Researcher: A tryptophan on one of the target's helices lies against three hydrophobic side chains of the starting nanobody. The target is a histidine phosphatase family protein from Cytobacillus, possibly just one domain of it.

Target sequence: MSLTVFITRHGQTEWNIEKRMQGRLNSPLTDKGKQDALKLGQRLAQTKFTKVFSSPSGRALETAQIITNGEAIVKDERLMEIMLGEWQGKTEEEIWENDPLLFAQYWQHPNEYDNPYGESFQNVIDRLRAFLAELTLTSGNVLVVTHGVALRAIYSICRMLPVHQFWNGAPDIEGTSLTILTYESQRFQIVKEACTAHCQ

Starting nanobody: QVQLVESGGGLVQAGGSLRLSCAASGSPLFPINSGWYRQAPGKQRELVATIDSDDETNYADSVKGRFTISRDNAKNTVYLQMNSLKPEDTAVYYCRHDLISLSGKKDYWGQGTQVTVSS

Co-folded model of the target and the binder:
Amino acid sequence: MSLTVFITRHGQTEWNIEKRMQGRLNSPLTDKGKQDALKLGQRLAQTKFTKVFSSPSGRALETAQIITNGEAIVKDERLMEIMLGEWQGKTEEEIWENDPLLFAQYWQHPNEYDNPYGESFQNVIDRLRAFLAELTLTSGNVLVVTHGVALRAIYSICRMLPVHQFWNGAPDIEGTSLTILTYESQRFQIVKEACTAHCQ
Amino acid sequence: QVQLVESGGGLVQAGGSLRLSCAASGSPLFPINSGWYRQAPGKQRELVATIDSDDETNYADSVKGRFTISRDNAKNTVYLQMNSLKPEDTAVYYCRHDLISLSGKKDYWGQGTQVTVSS
């Protein structure tokens, strides 16, 4: 029994353009975000999915709906983006002006980042590990639609990286980029990394 | 727009020292890896030294014990202290930052600074 996991990040949103952190808040997909999701759906048109999972966030759910054109979607809270507390809805500039030391930790020392109103990177890794473990009970092709930090957590898990290497564990993860895992010999293997060929 | 500016190069006699600086300008930046590379005429660009966000360093064998990389995150500046210089160290020295932001990871290179070591 084989398992293949097709994973993507939601399409571009208005807050992505504004350089505004979203976390558990939501903003609409841009026209480009919707178009890229449609192109990913076309790329995957010949793939039959046993299950489709999505973060319940509006941007991820809309991306999944566009990719699958009406297939049933299982919402899973473990696929949500990192909770960022008071940073949610603020731009990078606003966060830097008000909270420079914690913001530097977020990027440069993820193992030391401690936002009391949000999640740690370890919290995200732990819930994504639980999700992947449950997926191993499934066979066939699975589609997963999630977020940037959540997908980086999956890379960290697959590559067995320590938390301080969180930002070094994956290529840039663009909206609708395609990552593919296979589960063999009791391990997930990354066989395609954040491919954007359909966005051309 | 992010720009990297090297300084501190020049002409020096063998056995002397130079300190290179590379300052990044623009919005607040978060280097997750920084380094110095060099290229002599007719040769490929080669790694000299790197430093990551945890201050872990790596050096080319040809410069170990003579060169020291360091950084000042508050100034977005990386330094290369070059001691006991040899004519073989003559090259254009380039700094590189691997920066991270909501826009992703991006590699930036400076324009280079000439180091000439005379015998």

Modeller: That is the target's W107, touched by the binder's F30, I100 and L102, numbering sequentially along each chain. All structures and binding changes here are computed predictions, not observations.

Researcher: The first trial is L to K at position 102 in CDR3. The leucine rests against the target's K19, M21, E92 and W107, and its backbone hydrogen-bonds to E92. Should I expect binding to stay intact, or change?

Modeller: Change, much for the worse, in the prediction. No reliable pose emerges. A charge probably sits poorly beside the target's M21, W107 and positive K19. The leucine stays.

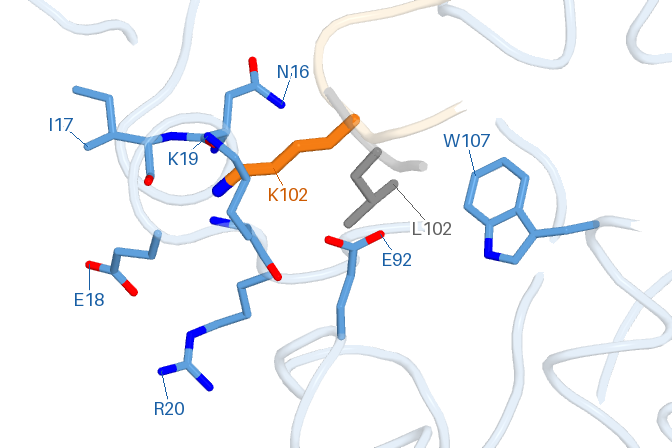
L to K at 102, overlaid on the earlier pose near K19, E92 and W107, with the old side chain gray, the new orange and target residues blue. Only one of the repeated predictions is pictured each time, with dashes for its possible hydrogen bonds; the text goes by what most predictions agree on, which may be fewer bonds.

Researcher: In CDR2, the binder's D54 hydrogen-bonds to the target's H109. How does D to R at position 54 affect the thermodynamic favourability of binding?

Modeller: It is predicted to be about the same. Arginine trades that bond for contact with the target's H164, and the binder's S27 gains a hydrogen bond to the target's W96. The negative charge seems dispensable, but the change is not kept.

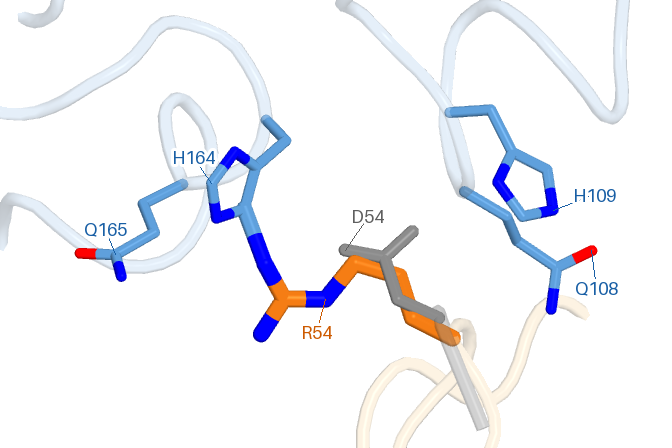
D to R at 54, with the target's H109 and H164.

Researcher: S103 in CDR3 only grazes the target's K19. Rate S to N at position 103 as positive, negative or null for affinity.

Modeller: Negative, as predicted. Asparagine also just grazes K19, so the contacts don't explain the loss. Serine remains.

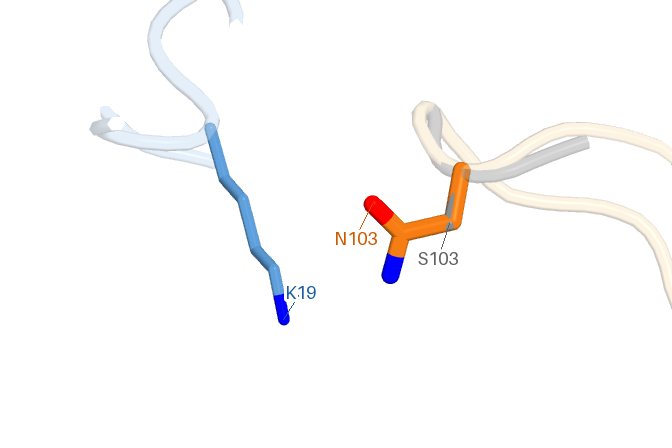
S to N at 103, beside the target's K19.

Researcher: Should I expect D to Y at position 54, replacing the aspartate bonded to the target's H109, to alter binding?

Modeller: Yes, for the better, by prediction. Tyrosine lies against the target's H109, N111 and H164 and hydrogen-bonds to N111, while the binder's S27 bonds to the target's W96. A ring with a polar tip plausibly suits this patch of histidines and an amide. This becomes the parent sequence.

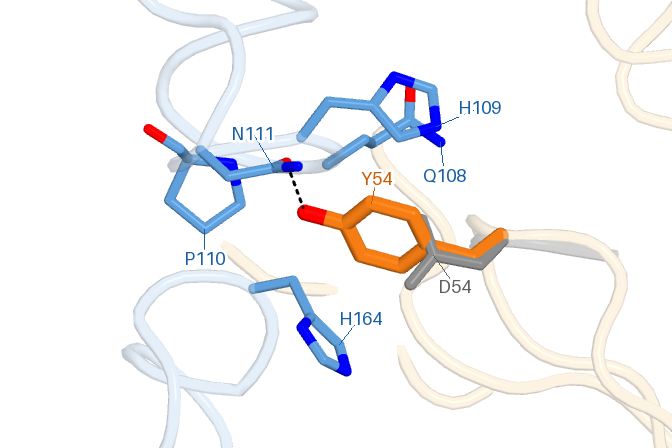
D to Y at 54, with the target's H109, N111 and H164.

Researcher: The binder's S53 touches the target's Q108 and hydrogen-bonds to its backbone, while its own backbone bonds to the target's H109. What does S to R at position 53 do to the favourability of binding?

Modeller: The predicted favourability falls steeply, with no dependable pose. A serine this close to the target's backbone probably leaves no room for arginine. The parent sequence stands.

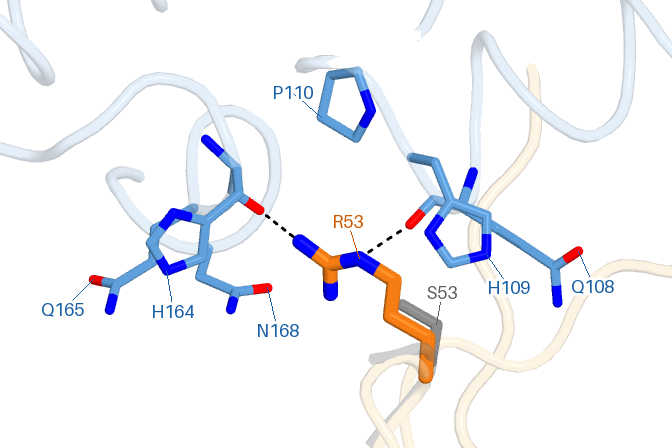
S to R at 53, with the target's Q108 and H109.

Researcher: P31 in CDR1 hydrogen-bonds through its backbone to the target's Q108. How would you rate P to Q at position 31 for affinity?

Modeller: Positive, on the prediction, and it joins the parent sequence. The backbone bond persists. The binder's P28 now reaches the target's E92, and its framework N73 bonds to Q108. The binder's K105 loses bonds to the backbone of the target's W167 and A170, but also escapes the like charge of the target's R152. Glutamine adds no contact itself, so removing proline may let the binder settle differently.

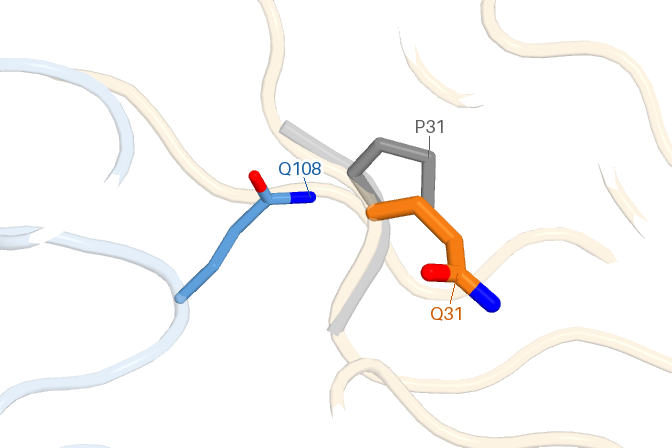
P to Q at 31, beside the target's Q108.

Researcher: Take S to L at position 103, where serine brushes the target's K19. Would binding stay intact?

Modeller: It is expected to weaken, so serine stays. Leucine makes fuller contact with K19, yet loses ground as asparagine does. This position may prefer a small side chain.

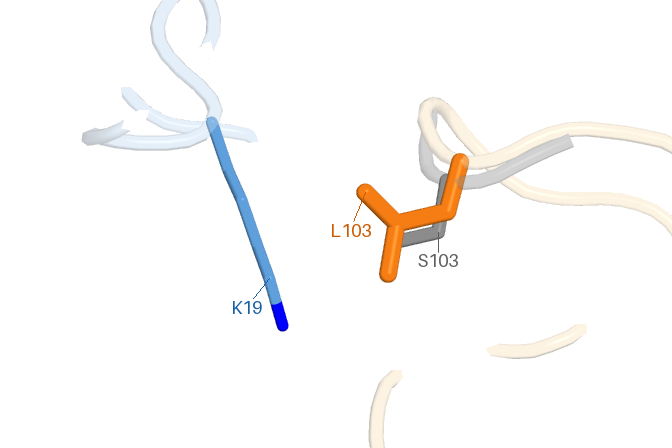
S to L at 103, beside the target's K19.

Researcher: The binder's Y54 covers the target's H109, N111 and H164 and bonds to N111. How is the favourability of binding affected by Y to N at position 54?

Modeller: It drops sharply in the model. Asparagine bonds to H109 and touches H164, but misses N111. The binder's E56 gains a bond to H164, while its P28 leaves the target's E92 and its S53 loses the backbone bond to H109. The new bonds apparently cannot replace the ring's fit, and tyrosine stays.

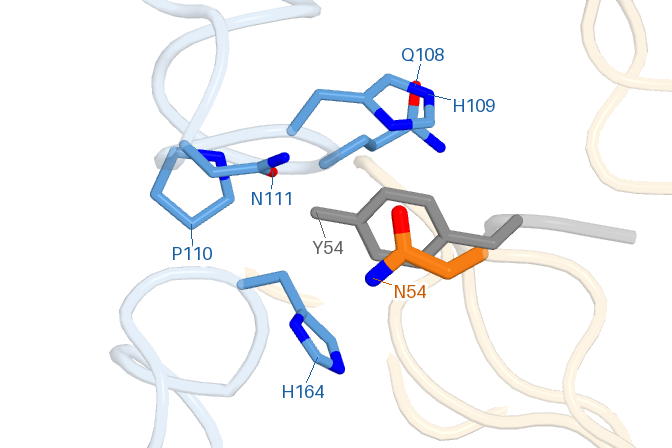
Y to N at 54, with the target's H109, N111 and H164.

Researcher: From that same tyrosine and its three partners, rate Y to W at position 54.

Modeller: Negative for predicted affinity, and not kept. Tryptophan still lies against the target's H109 and H164 but loses N111 entirely. That suggests an aromatic ring alone is not enough.

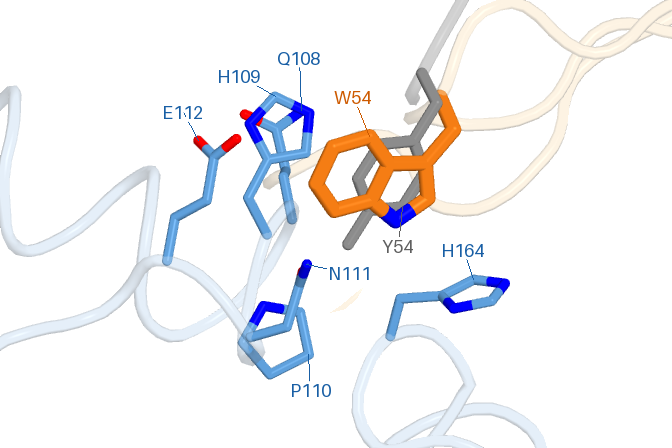
Y to W at 54, with the target's H109, N111 and H164.

Researcher: I100 in CDR3 sits against the target's W107 and W167. Should I expect I to L at position 100 to leave binding as it is?

Modeller: No, it is predicted to be far weaker. Leucine touches the same two tryptophans, so the contacts offer no explanation. Isoleucine branches nearer the backbone, which may matter for fit or loop shape. It remains.

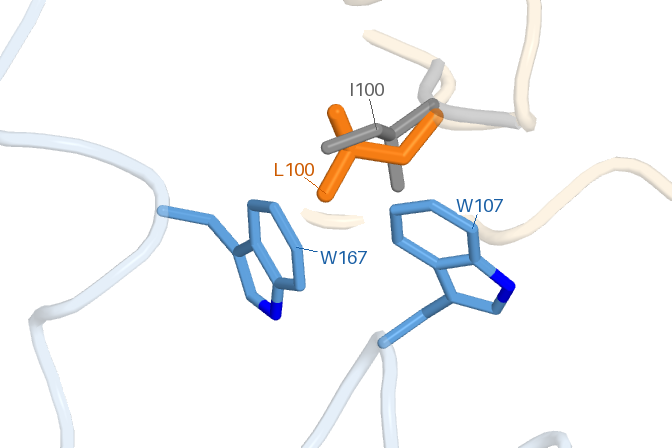
I to L at 100, with the target's W107 and W167.

Researcher: P28 in CDR1 touches the target's E92 and W96. What happens to the favourability of binding with P to I at position 28?

Modeller: The computed favourability goes up. Isoleucine keeps both partners and adds the target's E93, though the binder's L102 loses its backbone bond to E92. The branched side chain probably covers more of this helical surface. It enters the parent sequence.

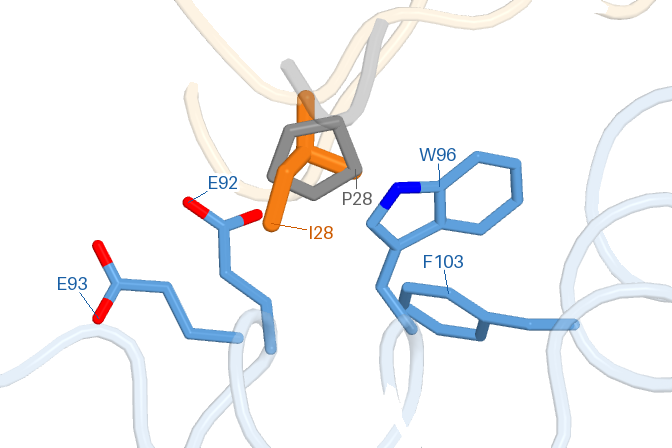
P to I at 28, with the target's E92, E93 and W96.

Researcher: Rate S to Y at position 53, where serine bonds to the target's Q108 and H109.

Modeller: Strongly negative for predicted affinity, and no trustworthy pose is found. As with arginine, added bulk and the loss of serine's short reach to the target's backbone are the likely causes. Serine stays.

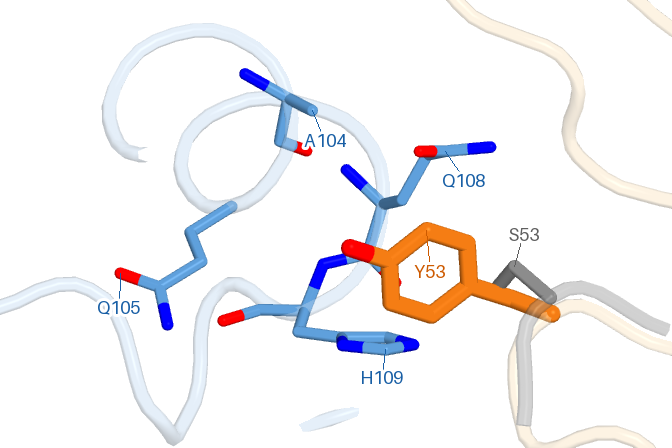
S to Y at 53, overlaid on the earlier pose near the target's Q108 and H109.

Researcher: S101 in CDR3 makes only glancing contact with the target's E92 and W107. Would S to A at position 101 change binding?

Modeller: Yes, the prediction is much worse, without a convincing pose, so the change is dropped. Such light contacts don't account for that. The hydroxyl may help shape the loop between the binder's I100 and L102.

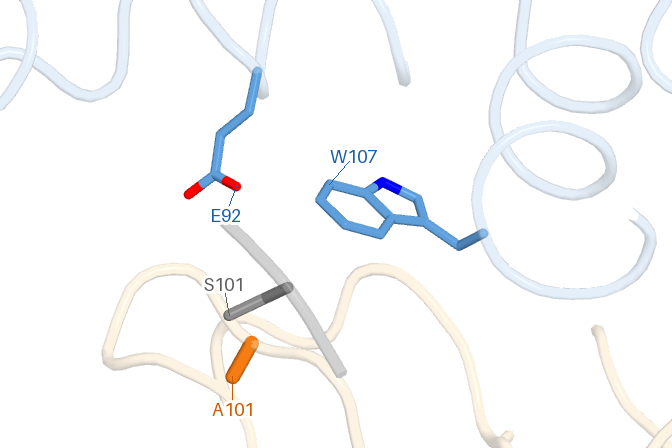
S to A at 101, overlaid on the earlier pose near the target's E92 and W107.

Researcher: With that serine still skimming the target's E92 and W107, how does S to N at position 101 affect favourability?

Modeller: It goes far down in the prediction, again with no reliable pose. Neither a smaller side chain nor a larger polar one substitutes, suggesting that serine's particular geometry matters. It stays.

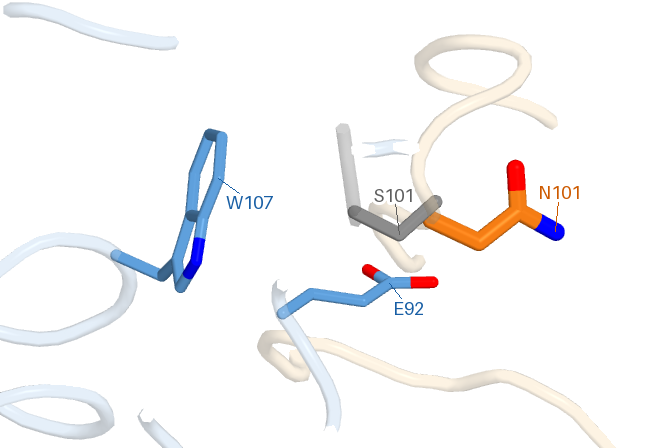
S to N at 101, overlaid on the earlier pose near the target's E92 and W107.

Researcher: G104 in CDR3 lightly touches the target's D172. Is G to N at position 104 positive, negative or null?

Modeller: Heavily negative for expected affinity, with the pose left uncertain. Glycine allows backbone angles that other residues find costly, and the loop may need them, or may lack room for a side chain. Glycine is retained.

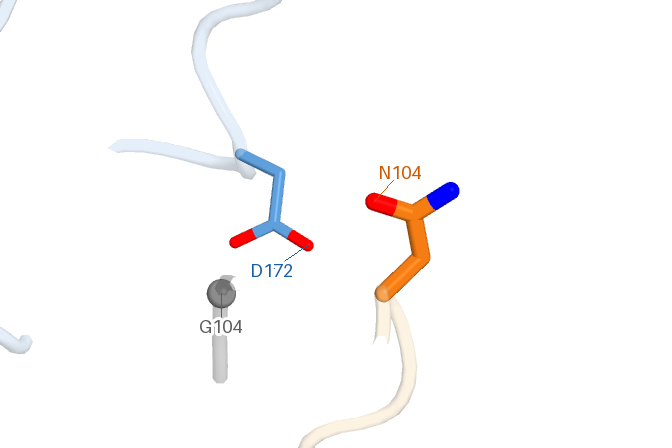
G to N at 104, overlaid on the earlier pose near the target's D172.

Researcher: Should I expect L to F at position 102 to leave binding intact? The leucine contacts the target's K19, M21, E92 and W107.

Modeller: Roughly intact, as modelled. Phenylalanine keeps K19 and M21 but exchanges E92 and W107 for the target's N16 and R20. The binder's S103 loses a hydrogen bond it has to K19 in the parent sequence. Given the lysine result, hydrophobic character seems more important here than exact shape. Leucine stays.

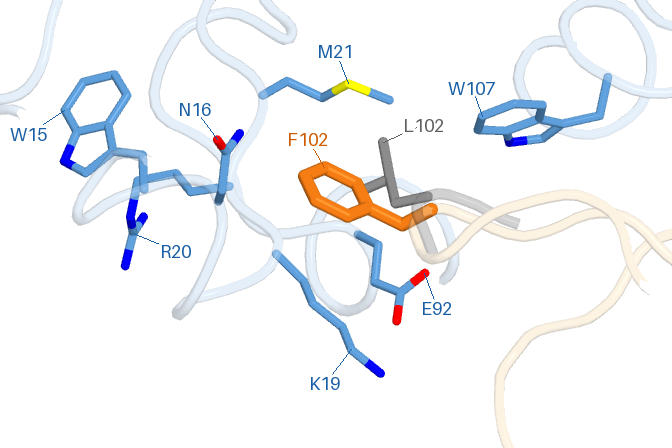
L to F at 102, with the target's N16, K19, R20, M21, E92 and W107.

Researcher: How does Y to A at position 54 affect favourability, given tyrosine's contacts with the target's H109, N111 and H164?

Modeller: It is predicted to go down. Alanine touches only H164. The binder's N33 and D52 gain bonds to the target's N168 and Q165 respectively, but its S53 loses the bond to H109, and its N73 touches the target's Q108 without bonding. Tyrosine stays. It is the only residue tried here that engages N111, which may explain its lead.

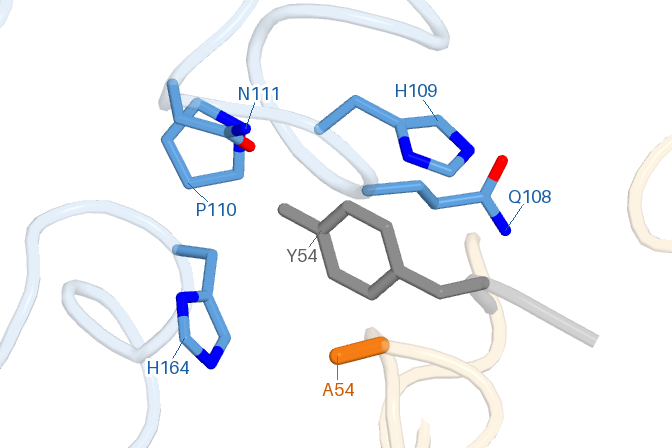
Y to A at 54, with the target's H109, N111 and H164.

Researcher: Which design is best overall?

Modeller: The one carrying P to I at position 28, P to Q at position 31 and D to Y at position 54. Its predicted binding is far better than the start's, with a confidently modelled interface.

Final nanobody: QVQLVESGGGLVQAGGSLRLSCAASGSILFQINSGWYRQAPGKQRELVATIDSYDETNYADSVKGRFTISRDNAKNTVYLQMNSLKPEDTAVYYCRHDLISLSGKKDYWGQGTQVTVSS

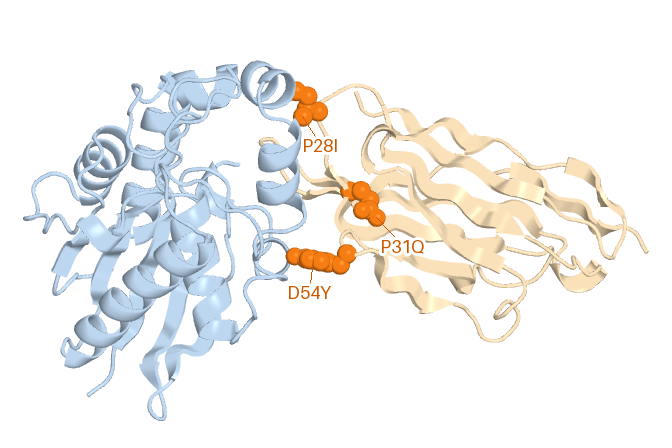
The final complex, with the target pale blue, the binder pale orange and the side chains that differ from the start as orange spheres.

Researcher: What does this target want from a binder?

Modeller: The predictions favor hydrophobic cover around its tryptophans: the binder's I28 on W96, I100 against W107 and W167, and leucine or phenylalanine at 102 by M21. The binder's F30 spans the target's W96, F103, A104, W107 and Q108, though it is never varied.

On the polar side, they favor binder tyrosine at 54, reaching the target's N111, and serine at 53 and glutamine at 31, which join N73 in bonding to the target's Q108. In CDR3, they favor keeping S101, G104 and S103 despite their sparse contacts.

They disfavor bulk at binder positions 53 and 103, lysine at 102, and even leucine for isoleucine at 100.